# Side-chain swaps in a minibinder for a phage connector protein

The starting design was a 90-residue minibinder that laid its β-strands against the helices of its target, a phage gp6-like head-tail connector protein.

Target sequence: MKVSELTVAELASYCRIAEPTPEDLSFLSQALAATKAYIKSYTGLNDESVDKHDDFVIVVYILVQDMYDNRAMYIDSHIVPNATVETILGMHSVNLL

Starting design: SEVREVELKSGLVVVFYLPEEGEDEVEASFFFPKIFLPELEEIIEEAVREVEKVLRRELGRKVRVKRAEVQLKPGSIFGQVNLRLELEEN

Here is the predicted structure of the unmutated complex.
Amino acid sequence: MKVSELTVAELASYCRIAEPTPEDLSFLSQALAATKAYIKSYTGLNDESVDKHDDFVIVVYILVQDMYDNRAMYIDSHIVPNATVETILGMHSVNLL
Amino acid sequence: SEVREVELKSGLVVVFYLPEEGEDEVEASFFFPKIFLPELEEIIEEAVREVEKVLRRELGRKVRVKRAEVQLKPGSIFGQVNLRLELEEN
């Protein structure tokens, strides 16, 4: 599966939301867009290059689920970057970070 | 009221609700990666313009955004922008 093929419905399912409200869908839409932008900026890759790496789908799931699970606490600075996310992004980054 | 989404050049998605008859404010929001902070002012300006375009199209009247109040909610990787847009008839 490619990052560009991910839908809000698939993210709702991953987050275990049985009957998402309009507010849930709006949140997930915003989170998906922000996460895609984050991956591109972190790695320096364009959309086509991001889609070549299936494990970026895992990164999207982790980040969006984290945002959703902690939506009441999102502004809390105690949330730290996930080591798995940084490993995957680092493996494919052209920015050599 | 009805939800609308608009995609910005950065790929970020702004979500807002169409105002009901007689309402002169719209609330909109989007998440952004914190690494976009240096460009955030320009992204907010684009968001306001794009929301205004949708409002003018959907409401069937000549409205414009008179004032935009910005609230920034920080996080570790992502921040959230909340906008309160005051409307006026043009």

At the center, binder F31 rested on target F27, Q30 and M67, binder P33 on target A37 and Y38, and binder F78 among target A34, T35, Y38, L63 and M67. Around this largely nonpolar patch, binder E5 hydrogen-bonded to target S29, and binder S29 to target Q30. All structures and binding outcomes here were computed predictions, untested by experiment.

## F31G

With F31G, predicted binding suffered badly. The phenylalanine on binder strand 3 had covered target F27, Q30 and M67, and the glycine candidate could not be placed reliably. Removing the side chain probably emptied a hydrophobic patch and may have loosened the strand.

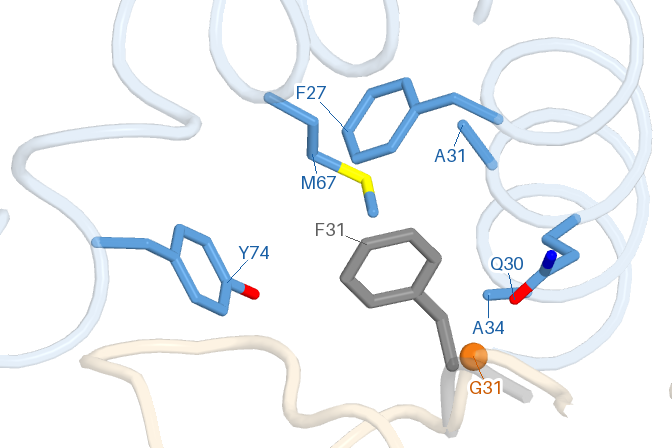
F31G beside target F27, Q30 and M67, with the old side chain gray, the new one orange and target residues blue. Each close-up shows one of several predicted models, with close polar atoms joined by dashes; the discussion ignores those that don't recur across predictions.

## F31D + S76D

Predicted affinity following F31D + S76D turned out far lower, and no credible pose emerged. Aspartate brought charge to binder F31's nonpolar site, while binder S76 had touched target I79 and hydrogen-bonded to its backbone. Either swap could have hurt.

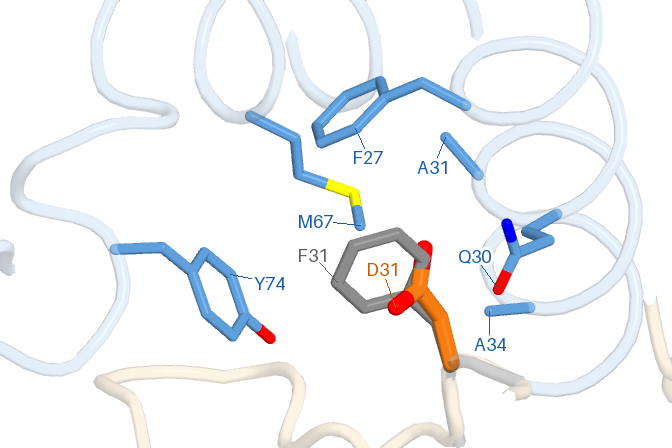
F31D laid onto the earlier pose, near target F27, Q30 and M67.

## S10N

Modeling suggested that, upon S10N, the binder retained its affinity. Serine and asparagine alike only grazed target A37 from a binder loop, so little seemed to depend on this polar exchange. The starting sequence remained the working design.

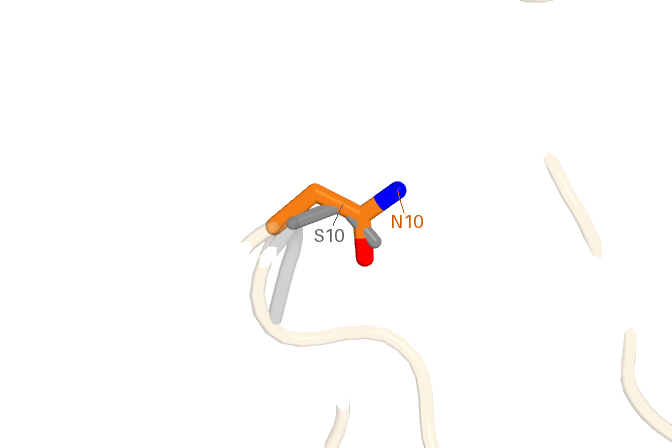
S10N, with the old binder laid onto the new pose and no target residue close enough to draw.

## F36K + G79M

The modeled interaction of the F36K + G79M candidate kept about the strength of the working design. Binder residue 36 moved from target A37 to S41, a plausible neighbor for lysine, while binder residue 79 made no lasting contact either way. Binder V13 and I35 gained packing on target Q30 and Y42 respectively, perhaps offsetting binder F30's lost backbone hydrogen bond to target Q30. Neither swap was kept.

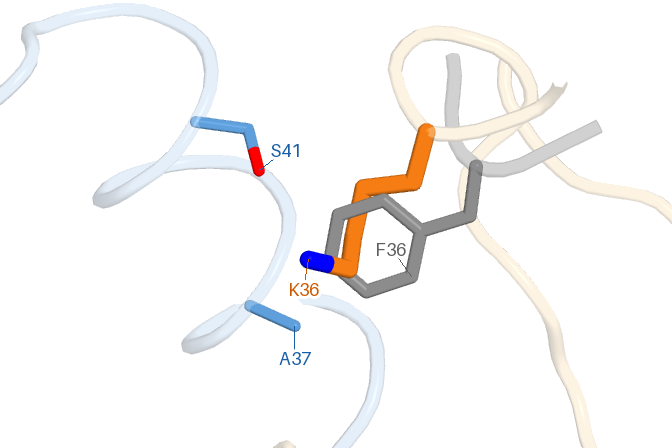
F36K beside target A37 and S41.

## V3T + P33F

When the binder took on V3T + P33F, its predicted engagement was impaired, and its placement became uncertain. Binder V3 had merely brushed target S26, whereas binder P33 had sat against target A37 and Y38. A bulky ring may have crowded that spot, though neither swap was tested alone.

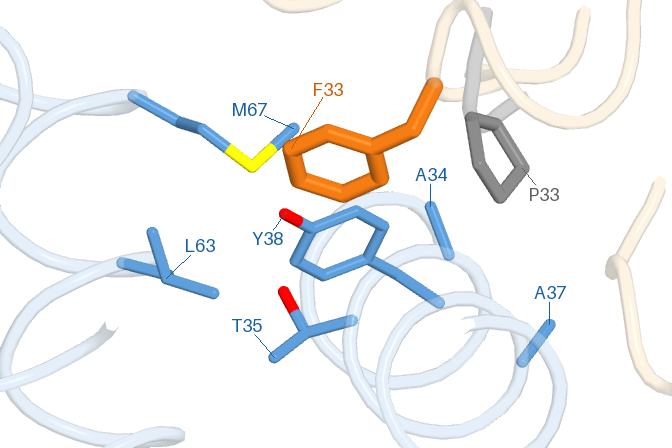
P33F among target A34, A37 and Y38.

## P74L

Swapped into the working design, P74L did not appreciably alter predicted binding. The proline on binder strand 4 had only skimmed target I75, and leucine found no stable partner for its hydrophobic surface. The swap was dropped.

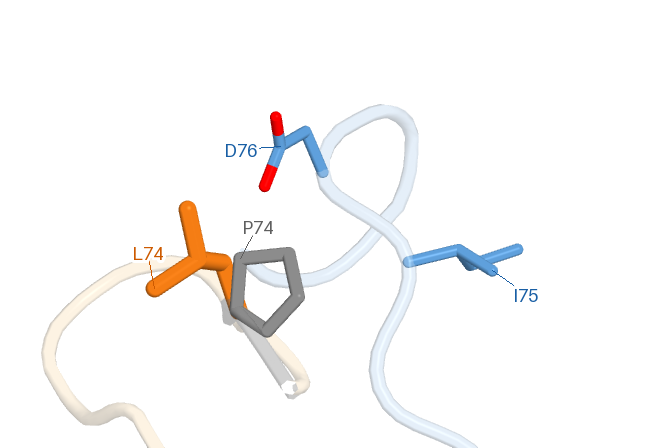
P74L near target I75 and D76.

## F78A + G79V

With F78A + G79V, computed binding suffered severely, leaving no dependable pose. Alanine could hardly fill the space binder F78 had occupied among target A34, T35, Y38, L63 and M67. That seemed the likelier cause, although valine at binder position 79, previously out of steady contact, may have contributed.

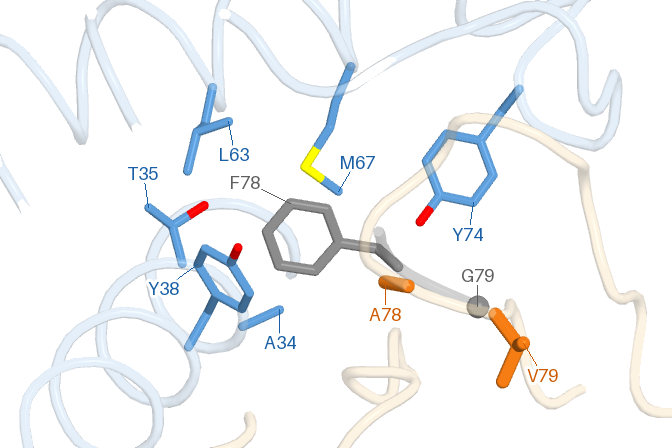
F78A + G79V laid onto the earlier pose, near target Y38, L63 and M67.

## Q80M

Predicted affinity following Q80M turned out higher. Glutamine on binder strand 5 had scarcely reached target Q30, but methionine settled on target Y74, plausibly because its flexible, nonpolar chain suited an aromatic ring. The pose shifted: binder F31 reached target A31, and binder K73 leaned on target Y74 and hydrogen-bonded to its backbone, while binder F30 lost its backbone bond to target Q30. This candidate became the working design.

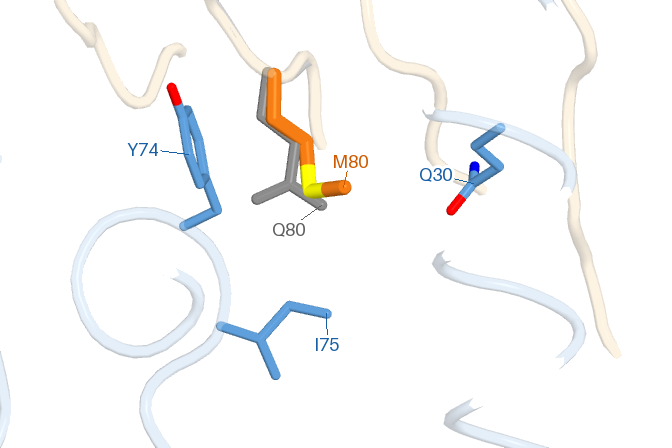
Q80M near target Q30, Y74 and I75, with the old binder laid onto the new pose.

## P33E

Modeling suggested that, upon P33E, the binder lost much of its affinity. Compact proline had fitted against target A37 and Y38, and no convincing arrangement survived its replacement. Glutamate was probably too long or too charged for that close approach.

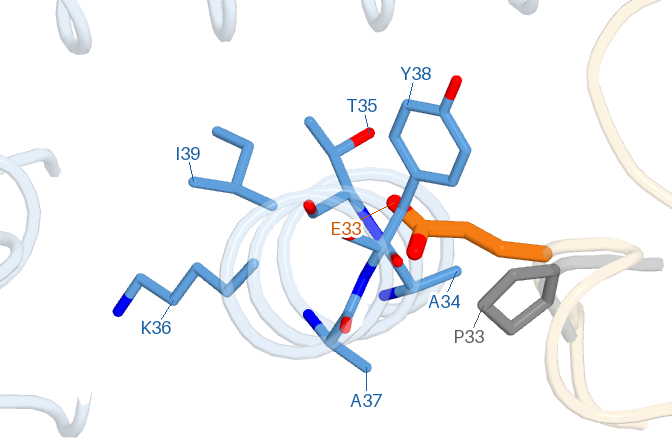
P33E laid onto the earlier pose, near target A34, A37 and Y38.

## E5L + F78E

The predicted interaction of the E5L + F78E candidate lost a great deal of strength and had no settled geometry. Leucine could not supply binder E5's hydrogen bond to target S29, and glutamate put charge where binder F78 had met target Y38, L63 and M67. Burying that charge was presumably costly, but the effects were not separated.

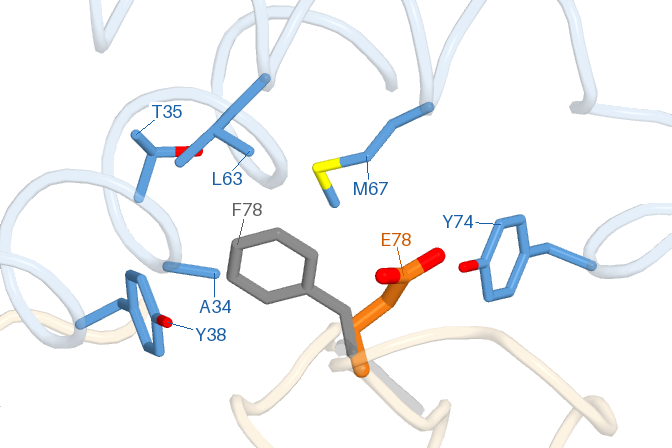
F78E laid onto the earlier pose, near target Y38, L63 and M67.

## S29L

Once the binder took on S29L, its expected engagement was impaired. This strand 3 position kept its backbone hydrogen bond to target Q30 but lost the one made by serine's hydroxyl. Binder V13 gained a backbone bond to that glutamine, and binder F31 left target A31. A small polar group apparently suited the site better.

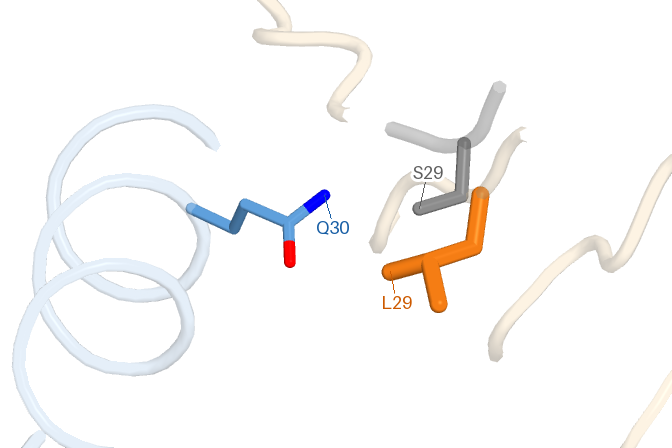
S29L beside target Q30.

## P74E

Introduced into the working design, P74E greatly boosted predicted binding. Proline had lightly touched target M73 and Y74, and glutamate only brushed M73, so its own contacts did not explain the gain. The pose shifted, however, and binder P33 now also pressed on target A34, suggesting an indirect effect. P74E joined Q80M in the working design.

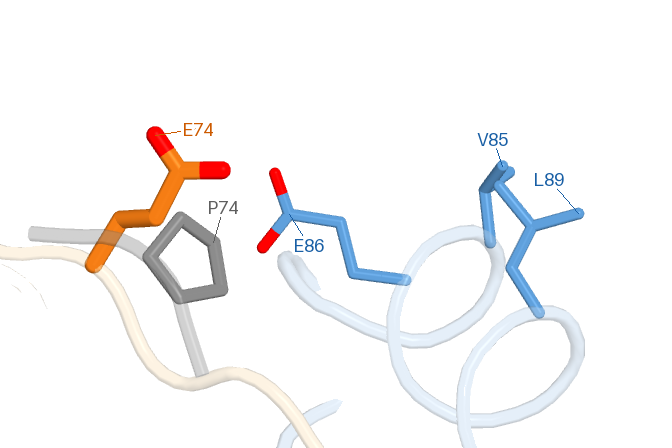
P74E with target V85, E86 and L89.

## S29Y + I44V

As for S29Y + I44V, modeled binding suffered heavily. Tyrosine bonded to target Q30 through the backbone, without serine's side-chain bond, while valine on binder helix 1 made a new contact with target M91. In the altered pose, binder V13 gained a backbone bond to target Q30 and binder F31 lost target A31. This echoed S29L, though I44V could have shared the blame.

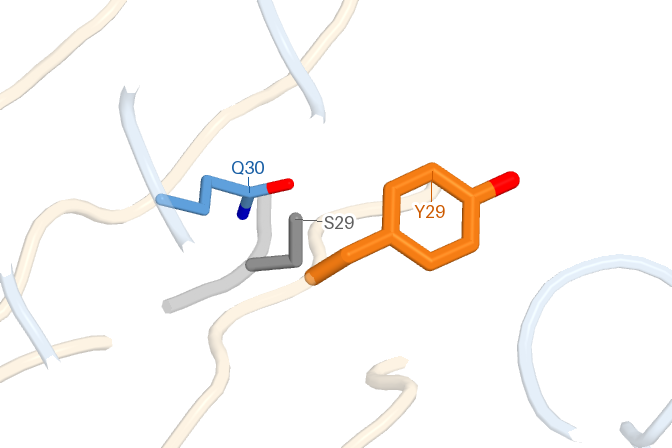
S29Y beside target Q30.

## I44Y

Computed affinity following I44Y turned out far lower. Neither residue held a steady target contact, yet the binder moved, separating its F31 from target A31 and its P33 from target A34. The larger ring may have disturbed the binder's own helix packing.

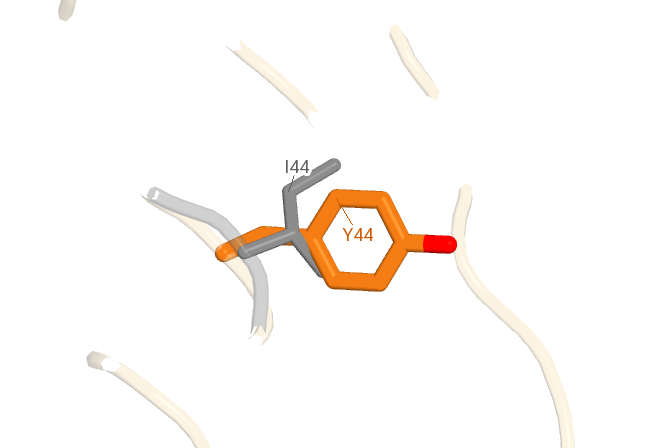
I44Y, with the old binder laid onto the new pose and no target residue close enough to draw.

## I77E

Modeling suggested that I77E cost the binder much of its affinity. This loop position still lay against target Y38, but a carboxylate was probably a poorer partner for the ring than isoleucine's hydrocarbon. The pose changed, and binder F31 and P33 again lost target A31 and A34.

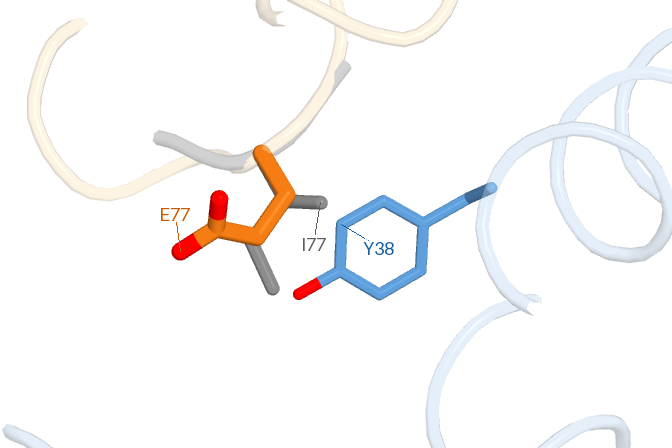
I77E beside target Y38, with the old binder laid onto the new pose.

## V48W

The predicted interaction of the V48W candidate was far weaker than that of the working design. Neither valine nor tryptophan consistently touched the target, so the added bulk on binder helix 1 perhaps acted through the fold. The binder shifted, bringing its K73 onto target M73 but pulling its F31 and P33 off target A31 and A34.

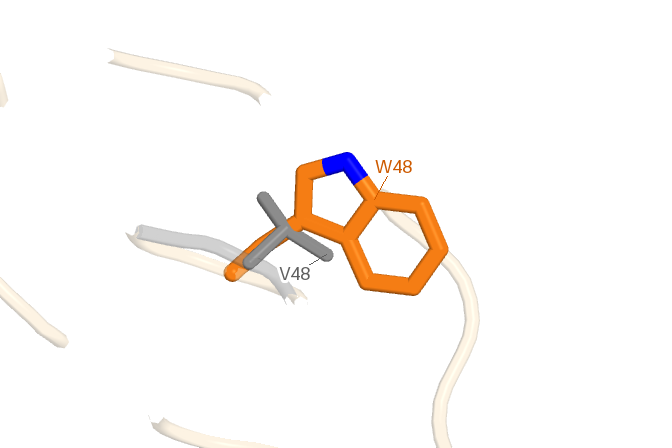
V48W, with the old binder laid onto the new pose and no target residue close enough to draw.

## G11V + F31N

When the binder took on G11V + F31N, its predicted engagement was sharply impaired, with no trustworthy pose. Binder G11 had only grazed target A33, while binder F31 had contacted target F27, Q30, A31, M67 and Y74. A polar amide likely suited that patch poorly, though replacing glycine could also have strained the backbone.

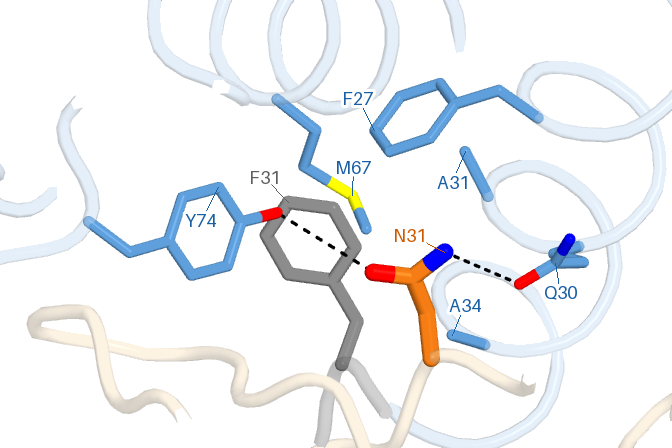
F31N among target F27, Q30, A31, M67 and Y74.

## V70M

Swapped into the working design, V70M badly impaired modeled binding. Valine on binder strand 4 had no regular target partner, whereas methionine reached target I88. In the shifted pose, binder V65, Q71 and K73 picked up target L97, S77 and M73 respectively, but binder F31 and P33 lost target A31 and A34. Peripheral gains apparently could not replace the central fit.

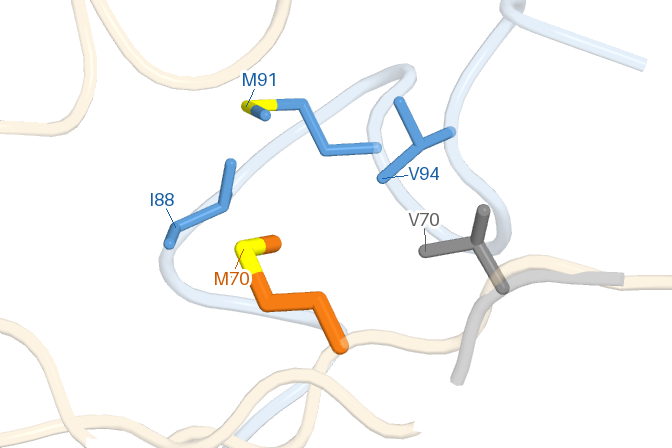
V70M near target I88, M91 and V94, with the old binder laid onto the new pose.

## S10N + F31L

With S10N + F31L, predicted binding improved. Binder residue 10 still just skimmed target A37, and binder L31 kept target F27, Q30, A31 and Y74 while giving up M67. Since S10N had been neutral earlier, a better fit by the smaller hydrophobic leucine seemed the likelier cause, although F31L was never tested alone. Both swaps were kept.

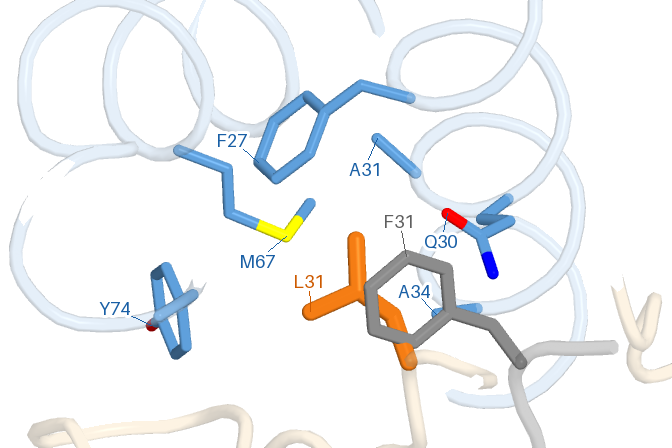
F31L among target F27, Q30, A31, M67 and Y74.

## S10N + F31L + P74E + Q80M

The best design overall carried these four swaps. It had a confidently modeled interface and was predicted to bind far better than the start.

Final design: SEVREVELKNGLVVVFYLPEEGEDEVEASFLFPKIFLPELEEIIEEAVREVEKVLRRELGRKVRVKRAEVQLKEGSIFGMVNLRLELEEN

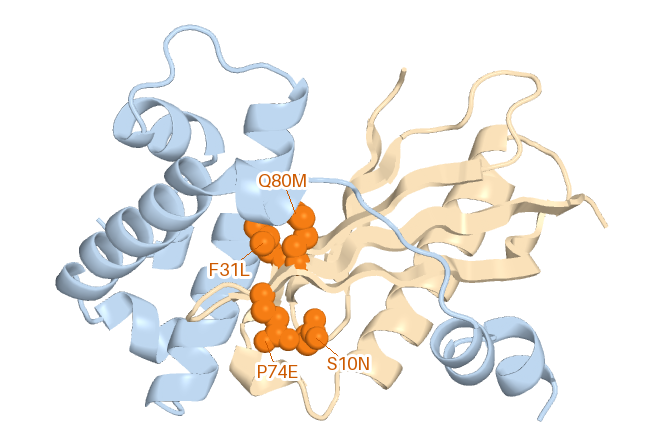
The final complex, with the target pale blue, the binder pale orange and the side chains changed by S10N + F31L + P74E + Q80M as orange spheres.

The predictions favored a closely fitted hydrophobic center. On the binder, that meant leucine or phenylalanine at 31 against target F27 and A31, compact proline at 33 against target A34, A37 and Y38, and phenylalanine at 78 reaching target L63 and M67. Nonpolar binder I77 and M80 suited the rings of target Y38 and Y74. Small, polar binder S29 was preferred beside target Q30, and glutamate was favored at binder position 74, although its direct contacts did not show why.

The predictions disfavored candidates that stripped the central side chains, made them polar or charged, or enlarged binder positions 29 and 33. They also disfavored extra bulk at binder positions 44, 48 and 70, which shifted the pose and lost close packing on target A31 and A34, even when new contacts formed elsewhere.